# Mutational analysis of a minibinder against a Knr4/Smi1-like protein

Target, a Knr4/Smi1-like domain-containing protein from Bacillales: MVNEVIKNAKEMIQRSGTSTRISTVGEINDLNEKLDIKLPEWLIELMTTVEVCDSELIVPLDEEDEEAQLRIQFLNPQCMIEECSLYVPGCAVHKNGYICIGLEIGIGNPYAINIHEGNNPPVYLLNHEYGEETEMIIENKLTVVKKLSDLFLVATIKK

Starting design, an 85-residue minibinder: MTDEEARDFVERIFRENGPDFFPTKKDWRLEKVLSATVDGDNIDASIEYTYKDKDGEIVTASAAGRIFLRDDLIEDFIVRPKKKN

Co-folded model of the target and the binder:
Amino acid sequence: MVNEVIKNAKEMIQRSGTSTRISTVGEINDLNEKLDIKLPEWLIELMTTVEVCDSELIVPLDEEDEEAQLRIQFLNPQCMIEECSLYVPGCAVHKNGYICIGLEIGIGNPYAINIHEGNNPPVYLLNHEYGEETEMIIENKLTVVKKLSDLFLVATIKK
Amino acid sequence: MTDEEARDFVERIFRENGPDFFPTKKDWRLEKVLSATVDGDNIDASIEYTYKDKDGEIVTASAAGRIFLRDDLIEDFIVRPKKKN
């Protein structure tokens, strides 16, 4: 049975006509070690089999307004390590199971998933304005999509 | 472009747009560019900035930034505020 996240991510690559690179097994091992976590298998499969590493995703929000869109820099494993250890707000919620998988172009608020929320989890936007205040970050997170696969369903890769 | 030119671009972007990246920070001010390095069509930067907290005290903080260039013009950027310590 094919995970819908991976299916939709591959279809996103195909319809976009451009792609970046996959993550290596070595990069995944480094991520697990540096963050002292075990990434779920679906996320490892996504990152090592679909060329999303360092890609810019364009997610339309309104059919009638082409400028109404999200612009997301999908992270490479080293950047995920950094967001979850060196930068706010990711460093303050990493121990709660959140991992930053993308960054908002411009302001840099991270898009995150929680590794304990299944194999097609919601995607959240976290707010760096709360600094390291863990409870405030979690309480004020915005649910962007209820299923990660829905993000890939509509997104394209820029360039 | 040179690293010196990149440093000038970084300073300009944050001096002109810094408050927009930190809309709740009062009296946001770029203090200095800590580093700027050209990486292909991108600039990897680090900055130091200040703002006033709710008690009126000046807080010093830092952030990393990535600036995306197109034809030597600034197309986009990403701001990454650093944790304290």
């Amino acid at each position: 049975m094919v995970n819908e996240v991976i299916k939709n991510a591959k279809e996103m690559i195909q319809r976009s006509g451009t792609s970046t690179r996959i993550s290596t097994v070595g990069e995944i091992n480094d991520l697990n070690e540096k963050l002292d976590i075990k990434l779920p298998e679906w996320l490892i499969e996504l990152m090592t089999t679909v060329e999303v590493c360092d890609s810019e995703l364009i997610v339309p929000l309104d059919e009638e307004d082409e400028e109404a869109q999200l612009r997301i820099q999908f992270l490479n494993p080293q950047c995920m390590i950094e967001e979850c250890s060196l930068y706010v707000p990711g460093c303050a919620v990493h121990k709660n199971g959140y991992i930053c998988i993308g960054l908002e172009i411009g302001i840099g608020n991270p898009y995150a998933i929680n590794i304990h929320e299944g194999n097609n989890p919601p995607v959240y936007l976290l707010n760096h304005e709360y600094g390291e205040e863990t409870e405030m970050i979690i309480e004020n997170k915005l649910t962007v999509v209820k299923k990660l696969s829905d993000l890939f369903l509509v997104a394209t890769i820029k360039k | 472009m040179t690293d010196e030119e990149a440093r000038d671009f970084v300073e300009r972007i944050f001096r002109e747009n810094g408050p927009d990246f930190f809309p709740t920070k009062k009296d946001w001010r770029l203090e200095k560019v800590l580093s700027a390095t050209v990486d292909g069509d991108n600039i990897d930067a680090s900055i130091e900035y200040t703002y006033k907290d709710k008690d009126g005290e000046i807080v010093t903080a830092s952030a990393a930034g990535r600036i995306f260039l197109r034809d030597d013009l600034i197309e986009d950027f990403i701001v990454r505020p650093k944790k304290k310590n």

The site includes the target's loop I105–I107, the nearby strand residues Q73 and L103, a stretch from E82 to C91, and the region around H128 and E129. The binder meets it mainly with its fourth strand, the tail beyond that strand, and the loop after its first helix. All structures and binding effects described here come from computation, not measurement.

Each variant is made from, and compared with, the working design, meaning the best design up to that point. Residues belong to the binder unless identified as the target's.

## The fourth strand and its tail

V79G sends computed binding sharply down. V79 forms a backbone hydrogen bond with target G106, whereas the variant cannot be placed reliably on the target. Glycine could make the same bond, so the likely problem is its flexibility: β-branched valine favors an extended strand, and glycine does not.

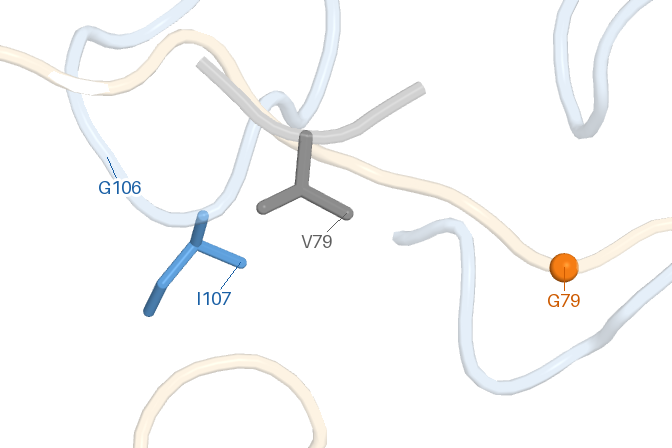
V79G laid onto the earlier design's pose near target G106 and I107, with the old side chain gray, the new one orange and target residues blue. These views use one predicted model apiece and draw its polar contacts as dashes; a bond that most other predictions lack is treated as absent in the text.

P23L, F68Y and P81F together are predicted to bind better, and this variant becomes the working design. F81 keeps proline's backbone bond to target V88 and its contact with H128, but its side chain rests against target I107 instead of V88. An aromatic ring plausibly covers this surface more fully. L23 only grazes target E129, which P23 lay against, and position 68 makes no lasting contact with either residue. This variant alone cannot apportion the gain.

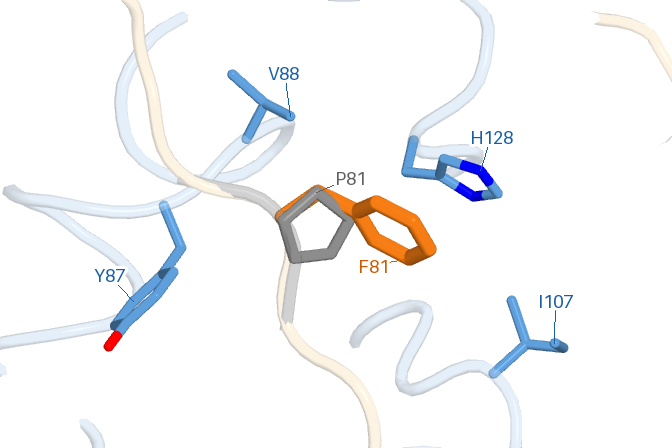
P81F with target Y87, V88, I107 and H128.

The calculation strongly disfavors K83Q. In the tail, K83 hydrogen-bonds to the backbone of target S85, pairs its own backbone with L86, and lies against L86 and C91. Glutamine retains none of this and touches target E132 instead, while K84 loses its backbone bond to that residue. Lysine's length and charged tip seem to hold the tail in place.

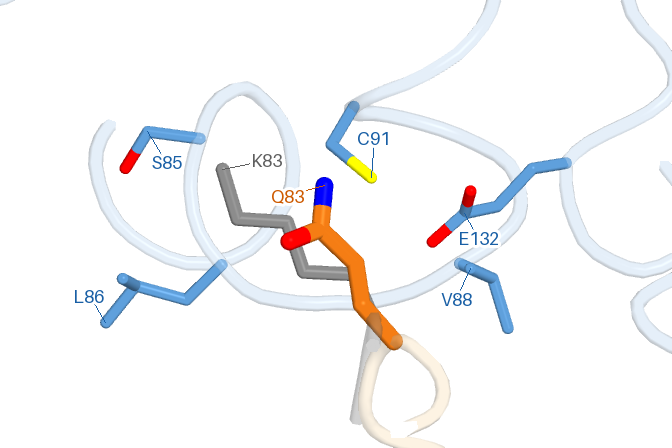
K83Q with target S85, L86, V88, C91 and E132.

With I78Q, computed binding goes down. I78, in the fourth strand, nestles against target Q73, L103 and I105. Glutamine still touches L103 and gains hydrogen bonds to Q73 and the backbone of E104, but loses I105. The new bonds apparently do not repay the loss of nonpolar contact.

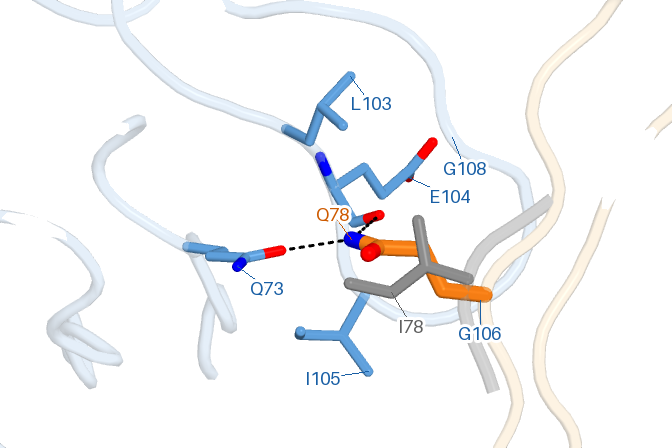
I78Q with target Q73, L103, E104 and I105.

K25R with I78N is predicted to bind far worse. No dependable bound arrangement emerges, so neither the hydrogen bond from loop residue K25 to the backbone of target E129 nor the contacts of I78 have a counterpart. A small polar residue at 78 is the natural suspect after I78Q, although K25R may contribute.

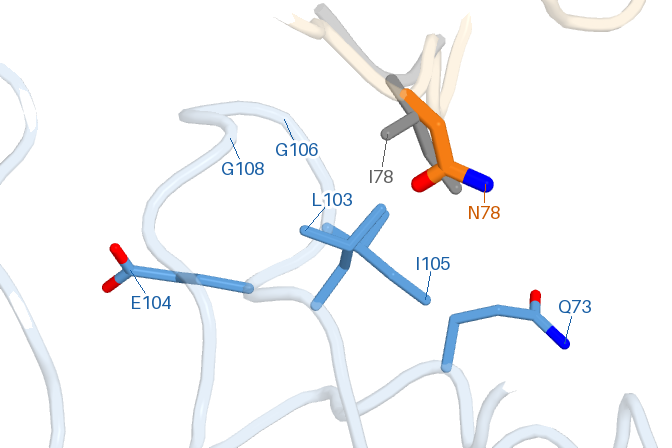
I78N with target Q73, L103, E104 and I105.

R12E with F77Y is favored by the calculation, and both mutations are carried forward. Position 12, in the first helix, stays clear of the target. Y77, like F77, lies against target G106 and pairs with its backbone. F22 regains a contact with target H128, but the mutated residues' own contacts do not explain the improvement.

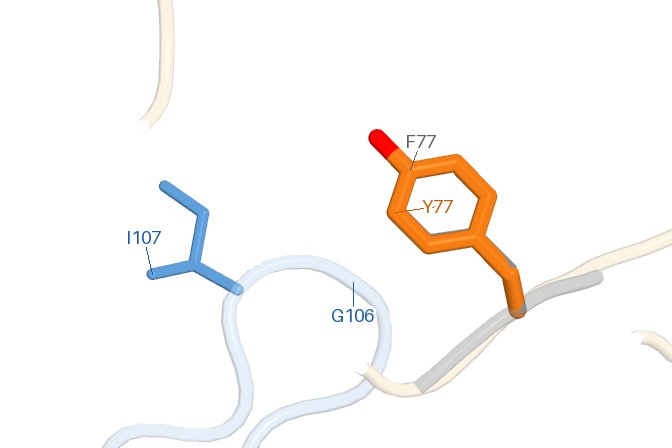
F77Y with target G106 and I107.

Computed binding falls steeply with I78H. Histidine touches target Q73 and I105 but not L103, and the backbone bonds that F21, L23 and T24 make to target H128 and E129 disappear. A flat, polar ring probably fits this hollow less well than a branched aliphatic chain, in keeping with the earlier polar replacements.

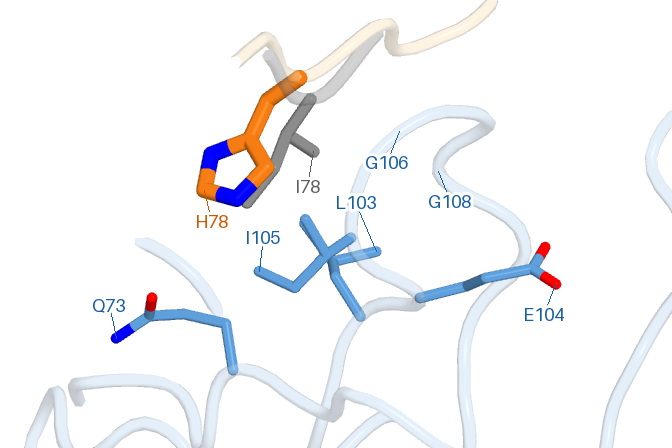
I78H with target Q73, L103, E104 and I105.

The combination of K25Y, A64T and D76E is predicted to bind worse. Y25 gives up lysine's bond to the backbone of target E129, while T64, in the third strand, adds a hydrogen bond to target Y87. E76 keeps aspartate's salt bridge to target R71 and remains near the like-charged E56, but loses the bridge to K158 and the contact with I105. The losses may outweigh the new bond, though no single mutation can be blamed.

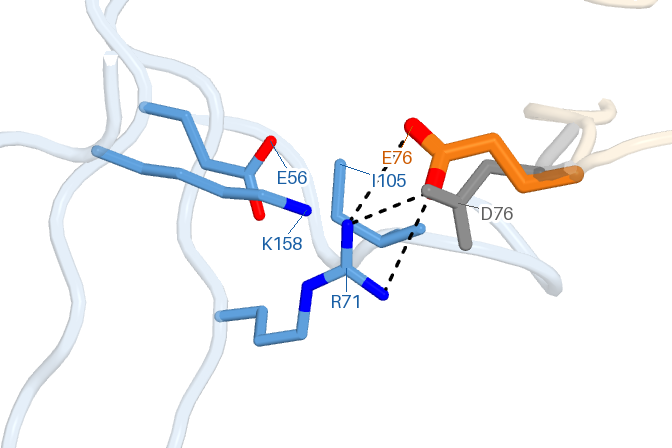
D76E with target E56, R71, I105 and K158.

F81P, which restores the starting residue, is strongly disfavored by the calculation. Proline keeps the backbone bond to target V88 and touches V88 and H128, but does not reach I107. The F21 bond to target H128 and the D76 bridge to target K158 also go, although V79 gains a backbone bond with target I107. Tested alone here, position 81 looks to be an important part of the earlier triple mutant's gain.

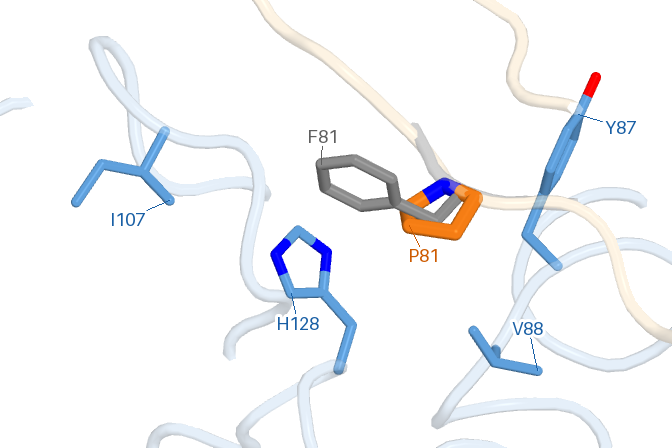
F81P with target Y87, V88, I107 and H128.

## The flanking loops and the strands between them

F21N lowers computed binding. F21, at the end of the first helix, hydrogen-bonds through its backbone to target H128, whereas N21 merely brushes target I107. F22 also leaves H128, and L23 and T24 lose their backbone bonds to target E129. The ring may therefore serve to position the whole loop.

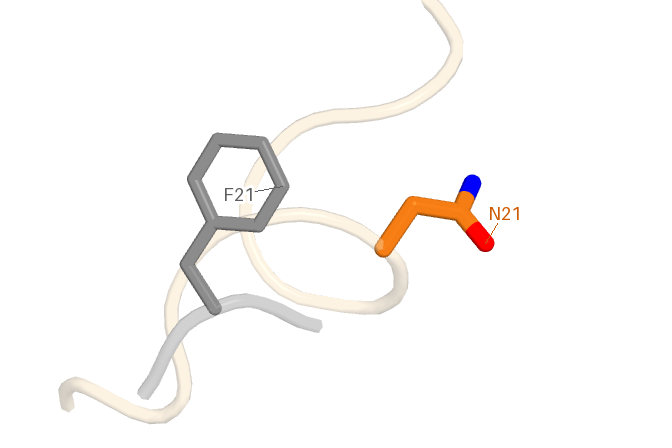
F21N, with the old binder laid onto the new pose and no target residue close enough to draw.

K84Y is predicted to bind much worse. The tail's backbone bond from K84 to target E132 gives way to a tyrosine contact with target G131, and D76 loses touch with target I105 and K158. Removing a positive charge beside an acidic patch could contribute, but the lost bond involves the backbone, so the side chain's role is uncertain.

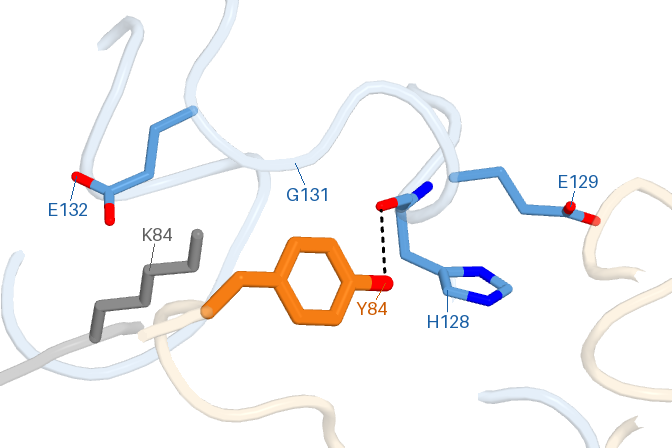
K84Y with target H128, E129, G131 and E132.

F22Y, R80T and K84R together bring computed binding far down, leaving no credible model of the complex. In the working design, F22 rests on target H128 and E129, K84 bonds to target E132, and R80 forms salt bridges with target E82 and E83 while lying along Y87 and L103. Threonine has neither arginine's reach nor its charge, which makes R80T the likeliest cause, though it is not isolated.

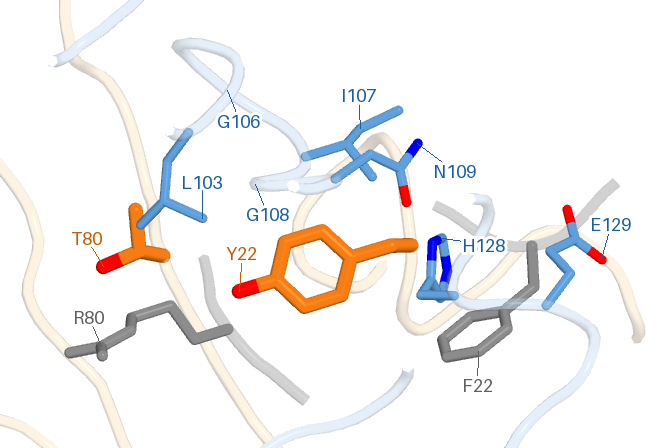
R80T and F22Y laid onto the earlier design's pose, near target L103, I107, H128 and E129.

The reversions E12R, Y68F and F81P are heavily disfavored as a set. Position 12 remains away from the target, and position 68 loses only a faint contact with target Q73. P81 again misses target I107, and contacts from F21, F22 and L23 to target H128 and E129 are lost. Since F81P alone causes a large drop, this says little about the other two mutations.

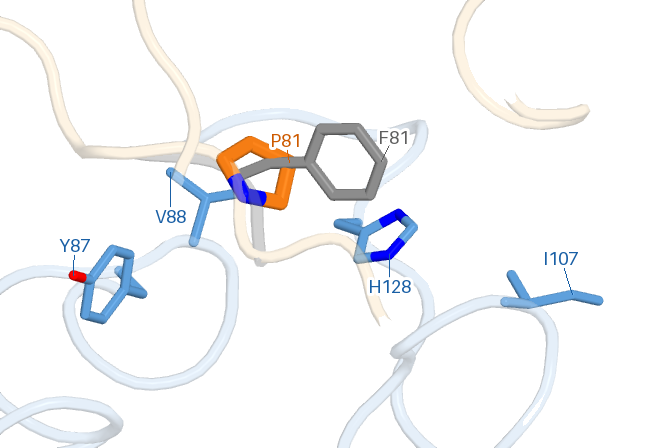
F81P with target Y87, V88, I107 and H128.

A variant carrying A64F, R80A and K84R is predicted to bind far worse. The binder shifts on the target, and none of the new residues holds a contact: gone are the A64 contact with target Y87, the R80 salt bridges and the K84 backbone bond. Loss of arginine is again a plausible cause, but both variants lacking R80 also carry K84R, and F64 may be too bulky beside target Y87.

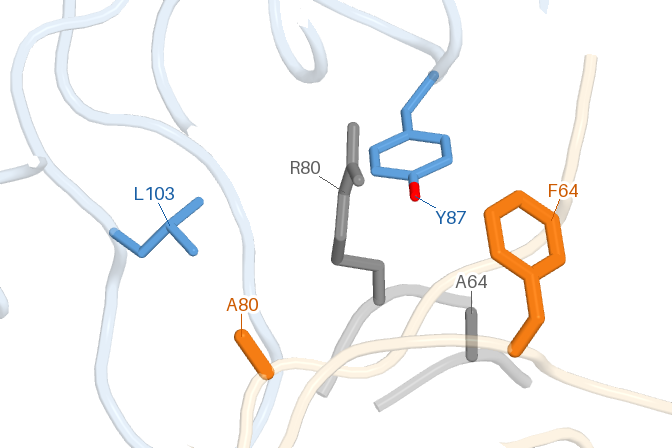
R80A and A64F with target Y87 and L103, the old binder laid onto the new pose.

## The first helix and its adjoining loop

With L23S, computed binding goes up, and the mutation joins the working design. Serine keeps leucine's backbone bond to target E129 and adds a hydrogen bond from its side chain. A small hydroxyl group probably suits this carboxylate better than a hydrocarbon does. Elsewhere, K25 loses its bond to target E129 and K83 gains contact with target E132.

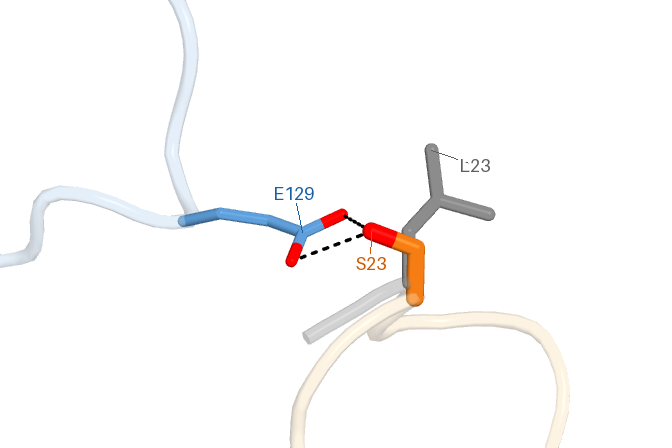
L23S with target E129.

D20L is strongly disfavored by the calculation. D20, late in the first helix, only skims target I107, and leucine makes no lasting contact. The larger change is in the adjoining loop, where F22 leaves target H128 and E129 and S23 loses its backbone bond, although T24 gains contact with E129. Aspartate may help shape this turn.

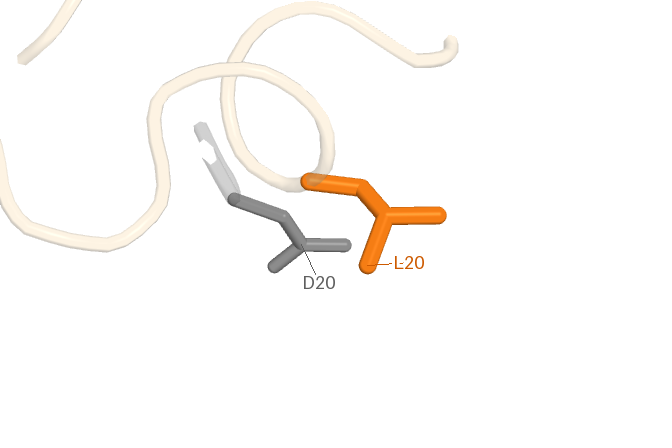
D20L, with no target residue close enough to draw.

I13V, D20L and A61D together are also predicted to bind much worse. Neither position 13 in the helix nor 61 in the third strand engages the target before or after, and L20 again lacks a contact. F22 loses target E129, A64 loses target Y87, and V79 loses target I107. D20L alone could account for a decline this large.

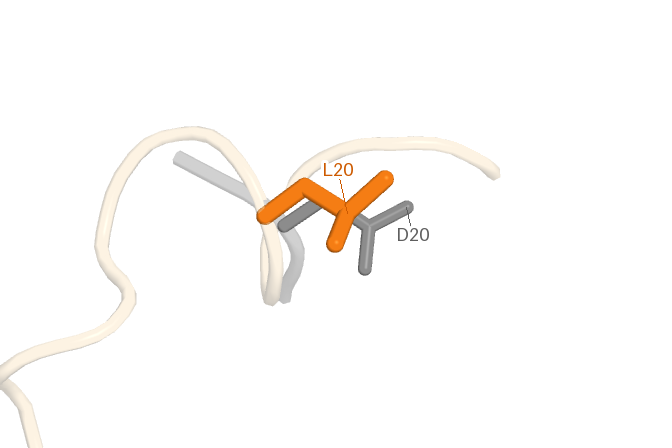
D20L in the variant with I13V and A61D, with no target residue close enough to draw.

Pairing P19E with D20L lowers computed binding, though less severely. Helix position 19 stays off the target, and L20 grazes target I107 and E129. F21 gains contact with target I107, but F22 again leaves target H128 and E129, and E75 loses its salt bridge to target K158. P19E may partly offset D20L, for reasons the contacts leave unclear.

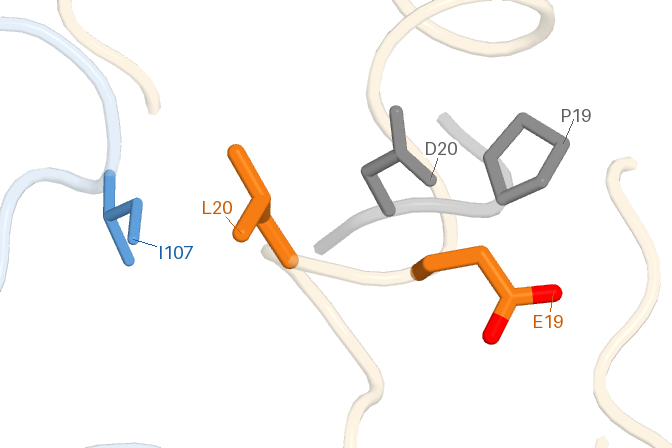
D20L and P19E with target I107.

## What the target asks of a binder

The best design overall carries R12E, P23S, F68Y, F77Y and P81F. It is predicted to bind far better than the starting design, with a confidently modelled interface.

Final design: MTDEEARDFVEEIFRENGPDFFSTKKDWRLEKVLSATVDGDNIDASIEYTYKDKDGEIVTASAAGRIYLRDDLIEDYIVRFKKKN

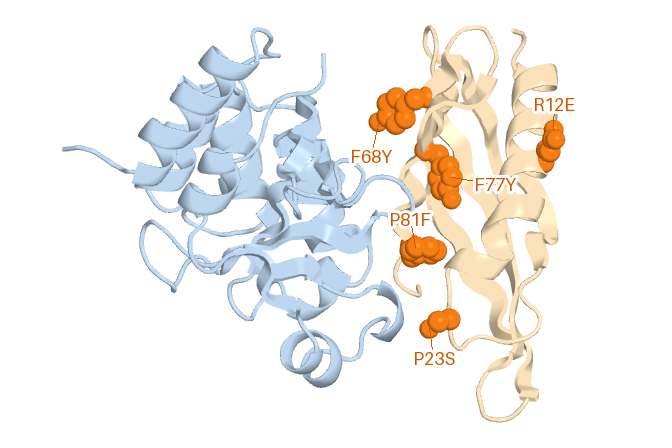
The final complex, with the target pale blue, the binder pale orange, and side chains that differ from the start as orange spheres.

The predictions favor a binder whose fourth strand pairs with the target backbone at G106 and V88. Along that strand they favor isoleucine at 78 against target L103 and I105, strand-forming valine at 79, and phenylalanine at 81 across target I107 and H128. Charged residues flank this core: D76 faces target R71 and K158, and R80 faces target E82 and E83, although neither was tested alone. The tail fares best with lysines at 83 and 84. In the other loop, the predictions favor a small hydrogen-bond donor at 23 for target E129, supported by D20 and the aromatic F21 and F22.

The calculations argue against polar residues at 78, glycine at 79, proline at 81, leucine at 20, asparagine at 21, and trading the tail lysines for glutamine at 83 or tyrosine at 84. They also suggest that an added hydrogen bond helps when existing contacts largely survive, as at 23, but not when it costs nonpolar contact, as at 78.